Designing a nanobody against archaeal ribosomal protein uL29

The site on archaeal large ribosomal subunit protein uL29 poses a problem of mixed charge. Glutamates and lysines crowd its helices, with greasy leucine, valine and methionine side chains among and beside them. A charged binder residue that attracts one neighbor may repel the next, while a hydrophobic one risks burying a charge without a partner.

The target sequence: MVLLRNSEIMEMSEKVMQEKLIEMRKELLTEYTKLSAGGVAENAGKLSEMKKTIARIKTIGGIKGYKING

The starting nanobody: QVQLVESGGGLVQAGGSLRLSCAASGRTFSLYAMGWFRQAPGKEREIVGAINDFNERTYYADSVRGRVTISRDYAQNTVYLQMNSLKPEDTAVYYCAAGTSRDRRGILSESGYDYWGQGTQVTVSS

Predicted structure:
Amino acid sequence: MVLLRNSEIMEMSEKVMQEKLIEMRKELLTEYTKLSAGGVAENAGKLSEMKKTIARIKTIGGIKGYKING
Amino acid sequence: QVQLVESGGGLVQAGGSLRLSCAASGRTFSLYAMGWFRQAPGKEREIVGAINDFNERTYYADSVRGRVTISRDYAQNTVYLQMNSLKPEDTAVYYCAAGTSRDRRGILSESGYDYWGQGTQVTVSS
């Protein structure tokens, strides 16, 4: 998964932010399912970066006045 | 893990139009830049155009500029290549590709793409 920079998130439209959130939440769920199968140490850094990216999108979307929490 | 399937190719008269589709399945369609490439017989594969993953900016080769448009449909997980005013030199196999590059040089290069479709033939008769 390629990390999104703040500058790239700042260029997103409301629609793109919503679509990115949808797909990242699907990925997050997939990683949680892998954790229940015993892969915790391998996926810890990926989970942390995914959560941070989701938070950044929500923060920047809020600043822009977007409605992206569905 | 991304699978790409092109469709919409065929035989078309010069001056005509075609819309190619690239259906993506598997993971994270919206996390990728999407590119369209083509390869004519006896030639190297070349960029036709691309759309990035964060601001939907599009890029087009000079040889097709003004005649093609790339768009995304997030609900159908599909990227389209609309081609108008087709010429016999547009005859090629057209490939859809997905990658993680975000800068202009990477998004216009084959090396910027990790996943490729099998291609769809477009033939433009004179």

Everything said here about binding, structures and outcomes alike, comes from computed models rather than measurements. Residues are numbered sequentially along each chain, not by an antibody scheme. Each design is made from and compared with the baseline, the best design so far, and every change is to the binder.

1. What does L31->S + T100->D do to the starting nanobody? It is predicted to be damaging. In the baseline, L31 in CDR1 grazes target K20 and M24, and T100 in CDR3 rests against target V2. The variant cannot be placed reliably on the target. Both replacements are more polar, and aspartate seems a poor neighbor for valine, but either could be responsible.

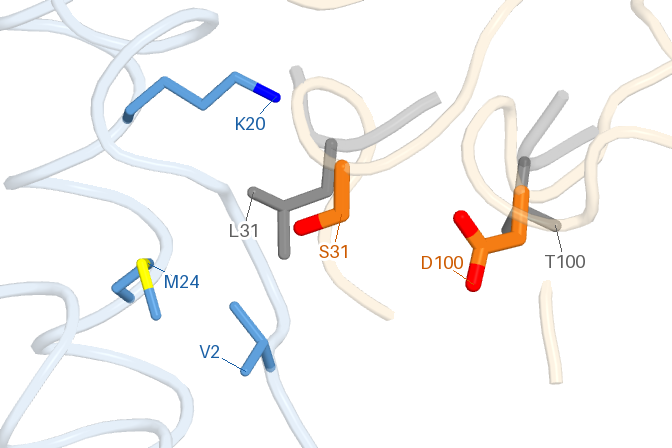
L31->S + T100->D near target V2, K20 and M24, with old side chains gray, new ones orange and target residues blue. Here and below, any dashes link polar atoms that lie close in one sampled model; the text follows the consensus of the predictions, so the two can differ.

2. How does F54->Y + R102->E compare? It scores below the baseline, with no dependable binding geometry. F54 in CDR2 lies against target E8, E11 and M12. R102 in CDR3 forms a salt bridge with target E8 and hydrogen-bonds to the L3 backbone. Glutamate would turn that attraction into repulsion, a plausible cost, though the added hydroxyl at 54 is not tested alone.

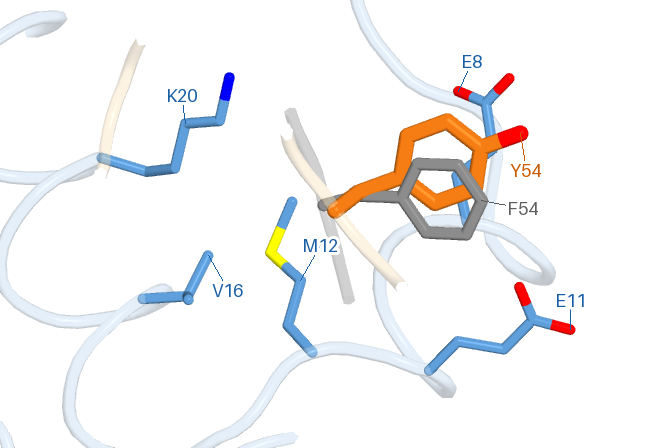
F54->Y among target E8, E11 and M12.

3. What follows from S30->R + D53->W + R102->H? Predicted affinity is lower. Binder S30 in CDR1 and D53 in CDR2 both make backbone hydrogen bonds with target K20, and D53 also pairs with its charge. Tryptophan cannot keep that pairing, and the shorter, mostly neutral histidine is unlikely to keep the bridge to target E8. The model settles on no clear arrangement, so these explanations remain inferences.

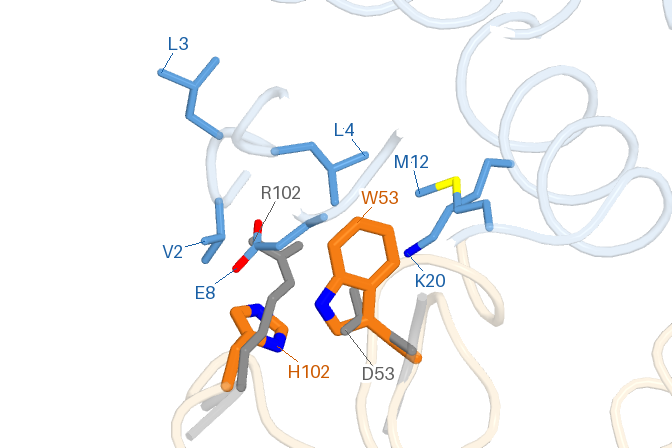
R102->H + D53->W laid onto the baseline pose, near target L3, E8 and K20.

4. Where does S30->L + R102->V land? Below the baseline, and without a trustworthy pose. Leucine puts a larger, nonpolar group where binder S30 meets target E19. Valine at 102 has neither the reach nor the charge to engage target E8 as arginine does, which may account for part of the loss.

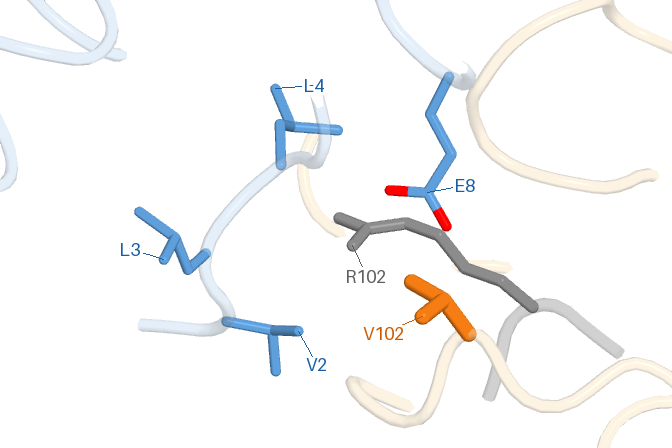
R102->V laid onto the baseline pose, near target L3, L4 and E8.

5. What about S30->L + N55->S? The pair is predicted to be damaging. Binder N55 in CDR2 hydrogen-bonds to target E11, and serine may be too short to do so, although the placement is too uncertain to tell. Leucine at 30 appears in this loss and the previous one, but never by itself.

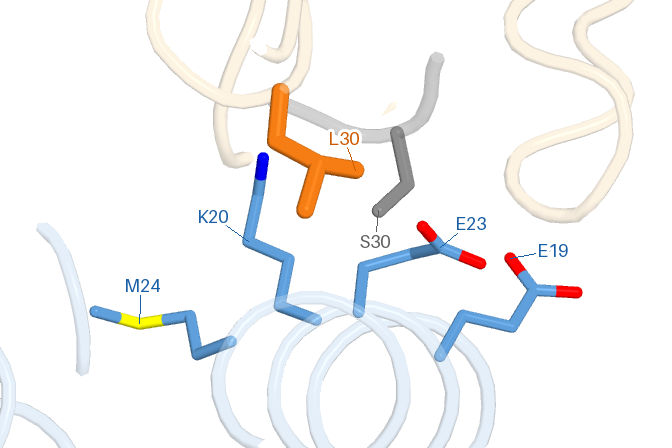
S30->L beside target E19, K20 and E23.

6. How does CDR2 respond to D53->M + N55->L? The design scores below the baseline and yields no convincing complex. Neither new side chain can supply the old polar interactions, the salt bridge to target K20 and the hydrogen bond to target E11. Giving up both with nothing in return may be the trouble.

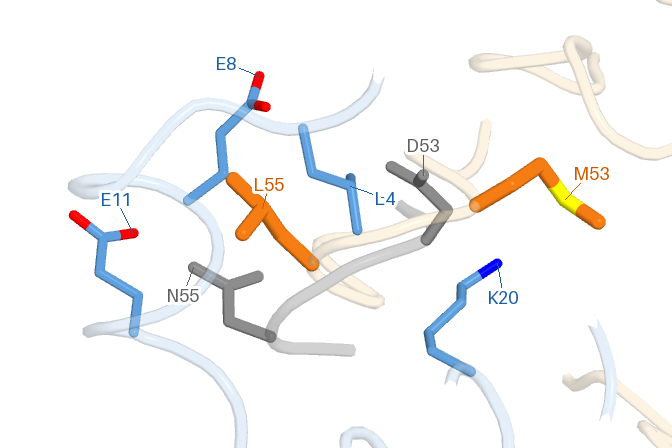
D53->M + N55->L near target E11 and K20.

7. What happens in CDR3 with T100->F + R102->F? Predicted affinity falls, and the binder's position is unresolved. Aromatic rings might seem suited to target V2 and L4, but phenylalanine cannot pair with target E8 or donate a side-chain hydrogen bond to the L3 backbone. Every design so far that replaces binder R102 has lost ground, always alongside other changes.

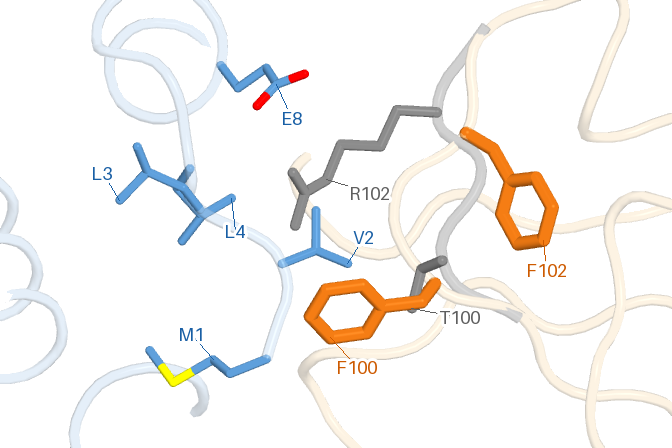
R102->F + T100->F laid onto the baseline pose, near target V2, L4 and E8.

8. What is the effect of F29->Y + D53->L + F54->I? It is predicted to be strongly advantageous, and this becomes the baseline. Binder F29 in CDR1 had no stable contact, whereas Y29 lies against target E23, M24, E27 and K46, hydrogen-bonds to K46 and makes a backbone hydrogen bond with K20. Tyrosine suits such a patch, offering a ring for the aliphatic stretches and a hydroxyl for a charged tip. Binder L53 gives up the K20 salt bridge and only brushes target V16, while I54 keeps contact with target E8 and M12.

The pose also shifts. Binder R27 gains a salt bridge to target E31, binder L31 a backbone hydrogen bond with K20, and binder Y32 a hydrogen bond to the L3 backbone. Binder S30 loses its contacts, and N55 its hydrogen bond. CDR1's new grip probably outweighs these losses, though no single change can claim the gain.

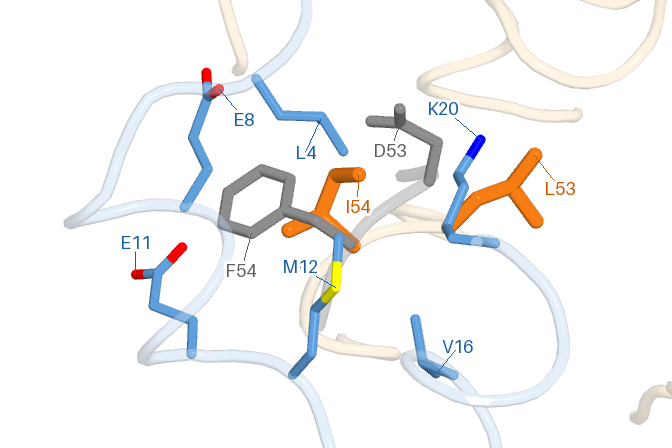
F54->I + D53->L near target E8, M12, V16 and K20.

9. How does R27->I + T28->R + L53->M fare? It scores below the new baseline. In CDR1, R27 forms salt bridges with target E27 and E31, while I27 finds no lasting partner. Binder R28 trades threonine's hydrogen bond to target E23 for a bridge to E27, near the like charge of target K34. Binder M53 remains marginal. Losing R27 is a likely cost that R28 does not appear to cover.

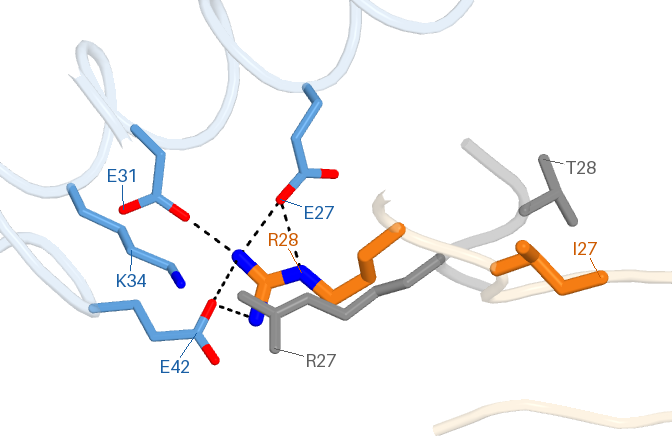
T28->R + R27->I near target E27, E31 and K34, with the old binder laid onto the new pose.

10. What comes of L31->I + D114->N? Predicted affinity is higher, and both changes are carried forward. Binder I31 keeps leucine's backbone hydrogen bond with target K20, and position 114 in CDR3 makes no persistent contact before or after. Some interactions even disappear, including binder R104's bridge to target E11. The contacts do not explain this gain.

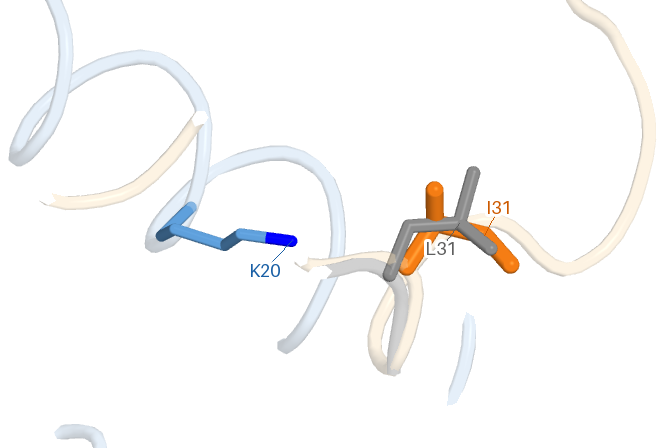
L31->I beside target K20.

11. What does Y32->W + I54->T bring? It is predicted to be severely damaging, leaving no credible pose. Binder Y32 in CDR1 hydrogen-bonds to the target's L3 backbone and leans on L4, while I54 nestles against target L4, E8 and M12. Tryptophan lacks the hydroxyl and threonine offers less nonpolar surface, so the pair probably weakens the same corner from both sides.

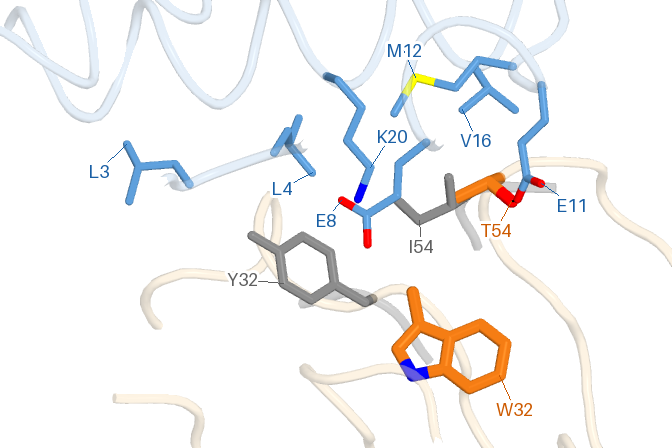
I54->T + Y32->W around target L3, L4, E8 and M12.

12. Where does T28->R + R102->K stand? It scores above the baseline and replaces it. Binder T28 hydrogen-bonded to target E23; R28 forms salt bridges with both E19 and E23 and keeps the backbone hydrogen bond with K20, despite the like charge of target K26 nearby. Binder K102 preserves arginine's links to target E8 and the L3 backbone. The new bridges are the likelier source of the gain, though this is not isolated. In design 9, where R27 was missing, R28 reached for target E27 instead, so its value seems to depend on context.

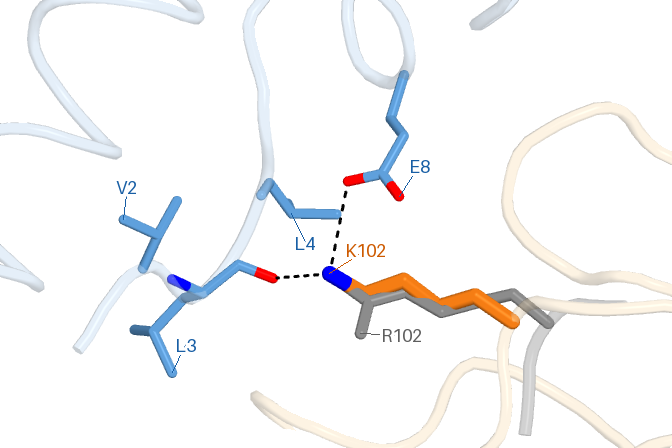
R102->K beside target L3, L4 and E8.

13. What is the result of R28->E + Y32->N? Predicted affinity is much lower. Binder E28 hardly reaches target E23, and the bridges at this position vanish, as expected for an acid facing acids. Binder N32 hydrogen-bonds to target K20 but abandons L3 and L4. Binder R27 also loses its bridges to target E27 and E31, suggesting that the disruption spreads along CDR1.

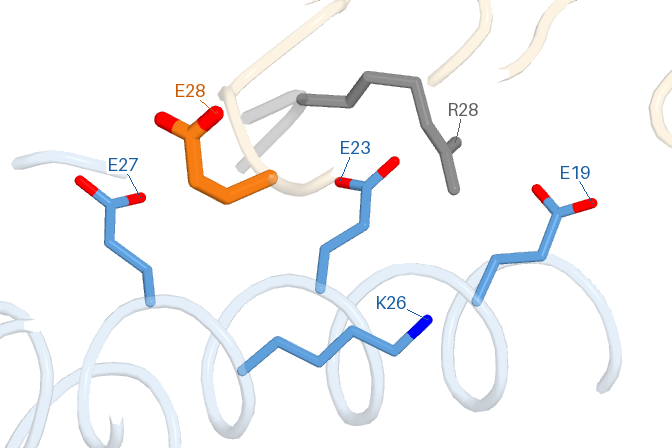
R28->E facing target E19, E23 and K26.

14. How does R27->S + N55->V perform? It falls below the baseline. Binder S27 manages a hydrogen bond to target E27 in place of arginine's bridges to E27 and E31, and binder Y29 loses its hydrogen bond to target K46. V55 touches target E11 much as N55 did, which points to position 27 as the likelier cause.

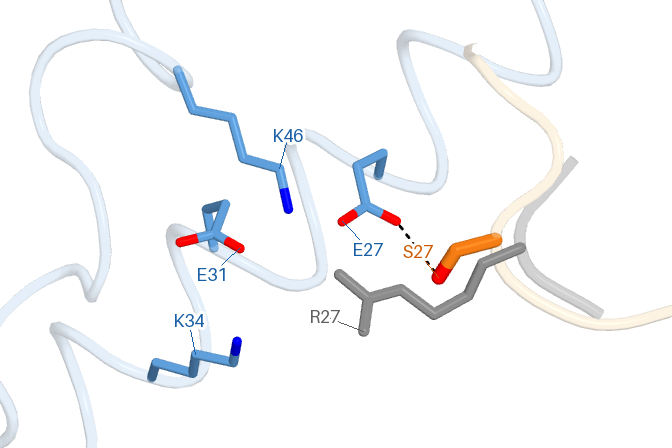
R27->S near target E27, E31 and K34.

15. What happens with R27->H + Y29->F + L53->W? The combination is predicted to be very damaging, and no reliable complex emerges. Histidine largely gives up the charge that pairs with target E27 and E31, phenylalanine lacks the hydroxyl for target K46, and tryptophan adds bulk near target V16. Any of these could contribute.

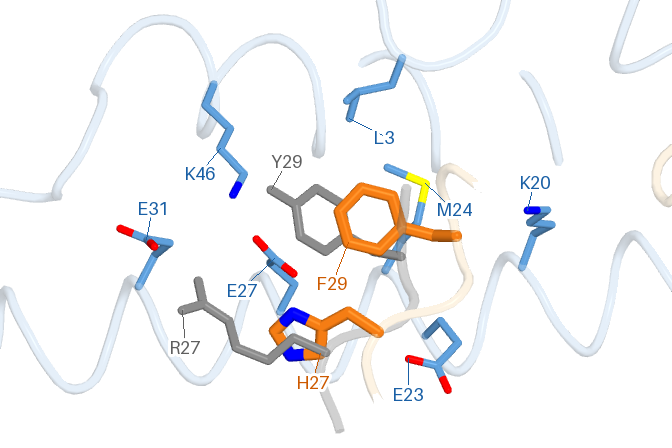
Y29->F + R27->H near target M24, E27, E31 and K46.

16. And Y29->E + N55->Y? This design scores far below the baseline, with its docking left uncertain. Glutamate could in principle pair with target K46, but it removes the ring that covers target M24 and brings negative charge between target E23 and E27. That mismatch is a reasonable suspect, though the larger side chain beside target E11 may also matter.

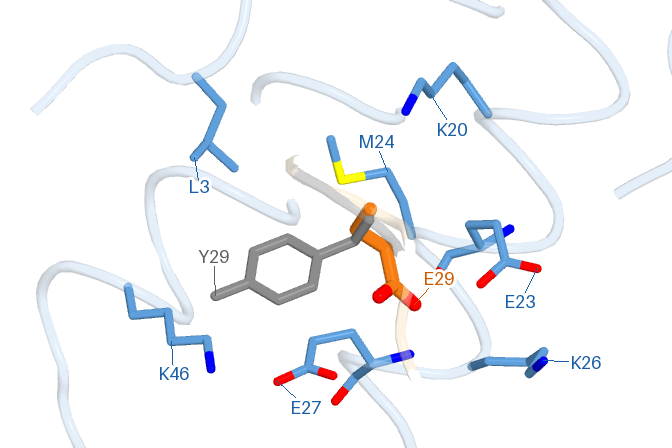
Y29->E laid onto the baseline pose, among target E23, M24, E27 and K46.

17. How does Y29->W + I31->V compare? It is predicted to be tolerated, scoring about level with the baseline, which stays. Binder W29 covers tyrosine's patch, extends to target L3 and M50, and hydrogen-bonds to E27 instead of K46. V31 keeps the backbone hydrogen bond with target K20. Binder Y32 and E56 lose their hydrogen bonds to target L3 and S13, perhaps offsetting the wider packing.

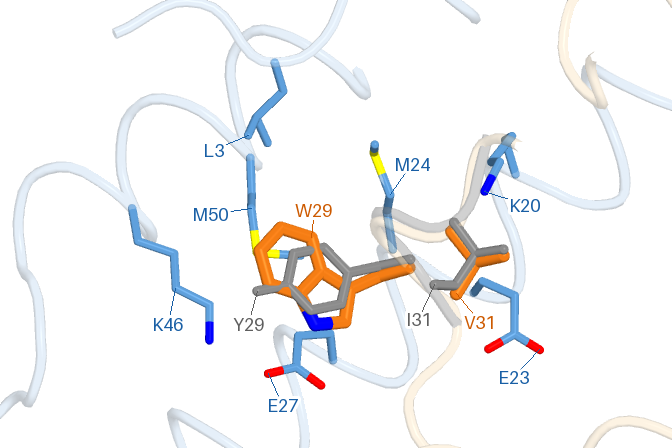
Y29->W + I31->V near target K20, M24, E27, K46 and M50.

18. What does R27->K + R28->Y do? Predicted affinity is lower. Binder K27 keeps the bridge to target E27 but misses E31, and Y28 rests on target E19 and E23 without pairing with their charges. A new hydrogen bond from binder N77 to target E23 does not make up the difference. Arginine's broad, charged tip seems better at spanning neighboring glutamates.

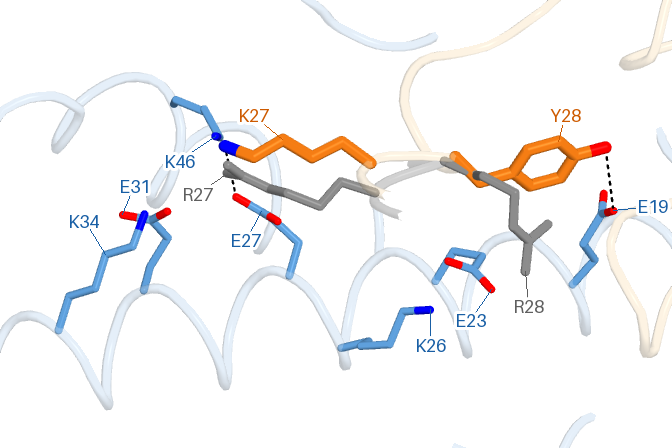
R27->K + R28->Y along target E19, E23, E27 and E31.

The best overall is design 12, which carries T28->R + F29->Y + L31->I + D53->L + F54->I + R102->K + D114->N. It scores far above the starting nanobody, and its predicted interface is moderately confident.

Its sequence: QVQLVESGGGLVQAGGSLRLSCAASGRRYSIYAMGWFRQAPGKEREIVGAINLINERTYYADSVRGRVTISRDYAQNTVYLQMNSLKPEDTAVYYCAAGTSKDRRGILSESGYNYWGQGTQVTVSS

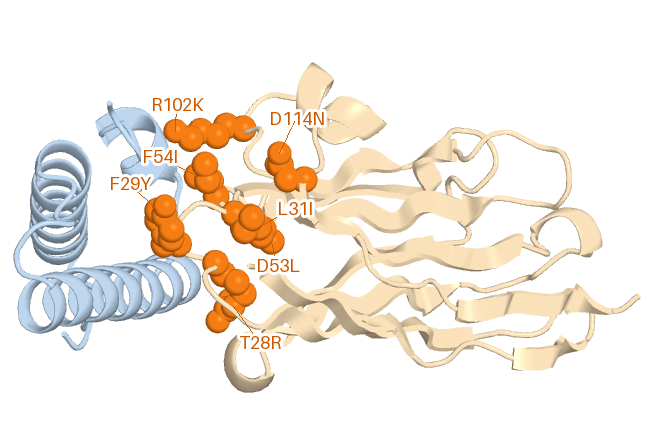
The whole final complex, with the target pale blue, the binder pale orange and side chains that differ from the start as orange spheres.

For this target, the predictions favor an interface led by CDR1. Arginines at binder positions 27 and 28 meet the acidic stripe of target E19, E23, E27 and E31, supported by framework R72 at E19. Position 29 wants an aromatic that can also hydrogen-bond, tyrosine or possibly tryptophan, over target M24 and K46. Position 31 contacts target K20 through a backbone hydrogen bond and accepts isoleucine, leucine or valine. At the other end, the models favor binder Y32 against target L3 and L4, a hydrophobic I54 against L4 and M12, and lysine or arginine at 102 for E8.

The predictions argue against acids at binder positions 28, 29 and 102, replacing R27 or Y32, and a small polar residue at 54. Because the changes always come in groups, these preferences are inferences from the pattern of outcomes and modelled contacts.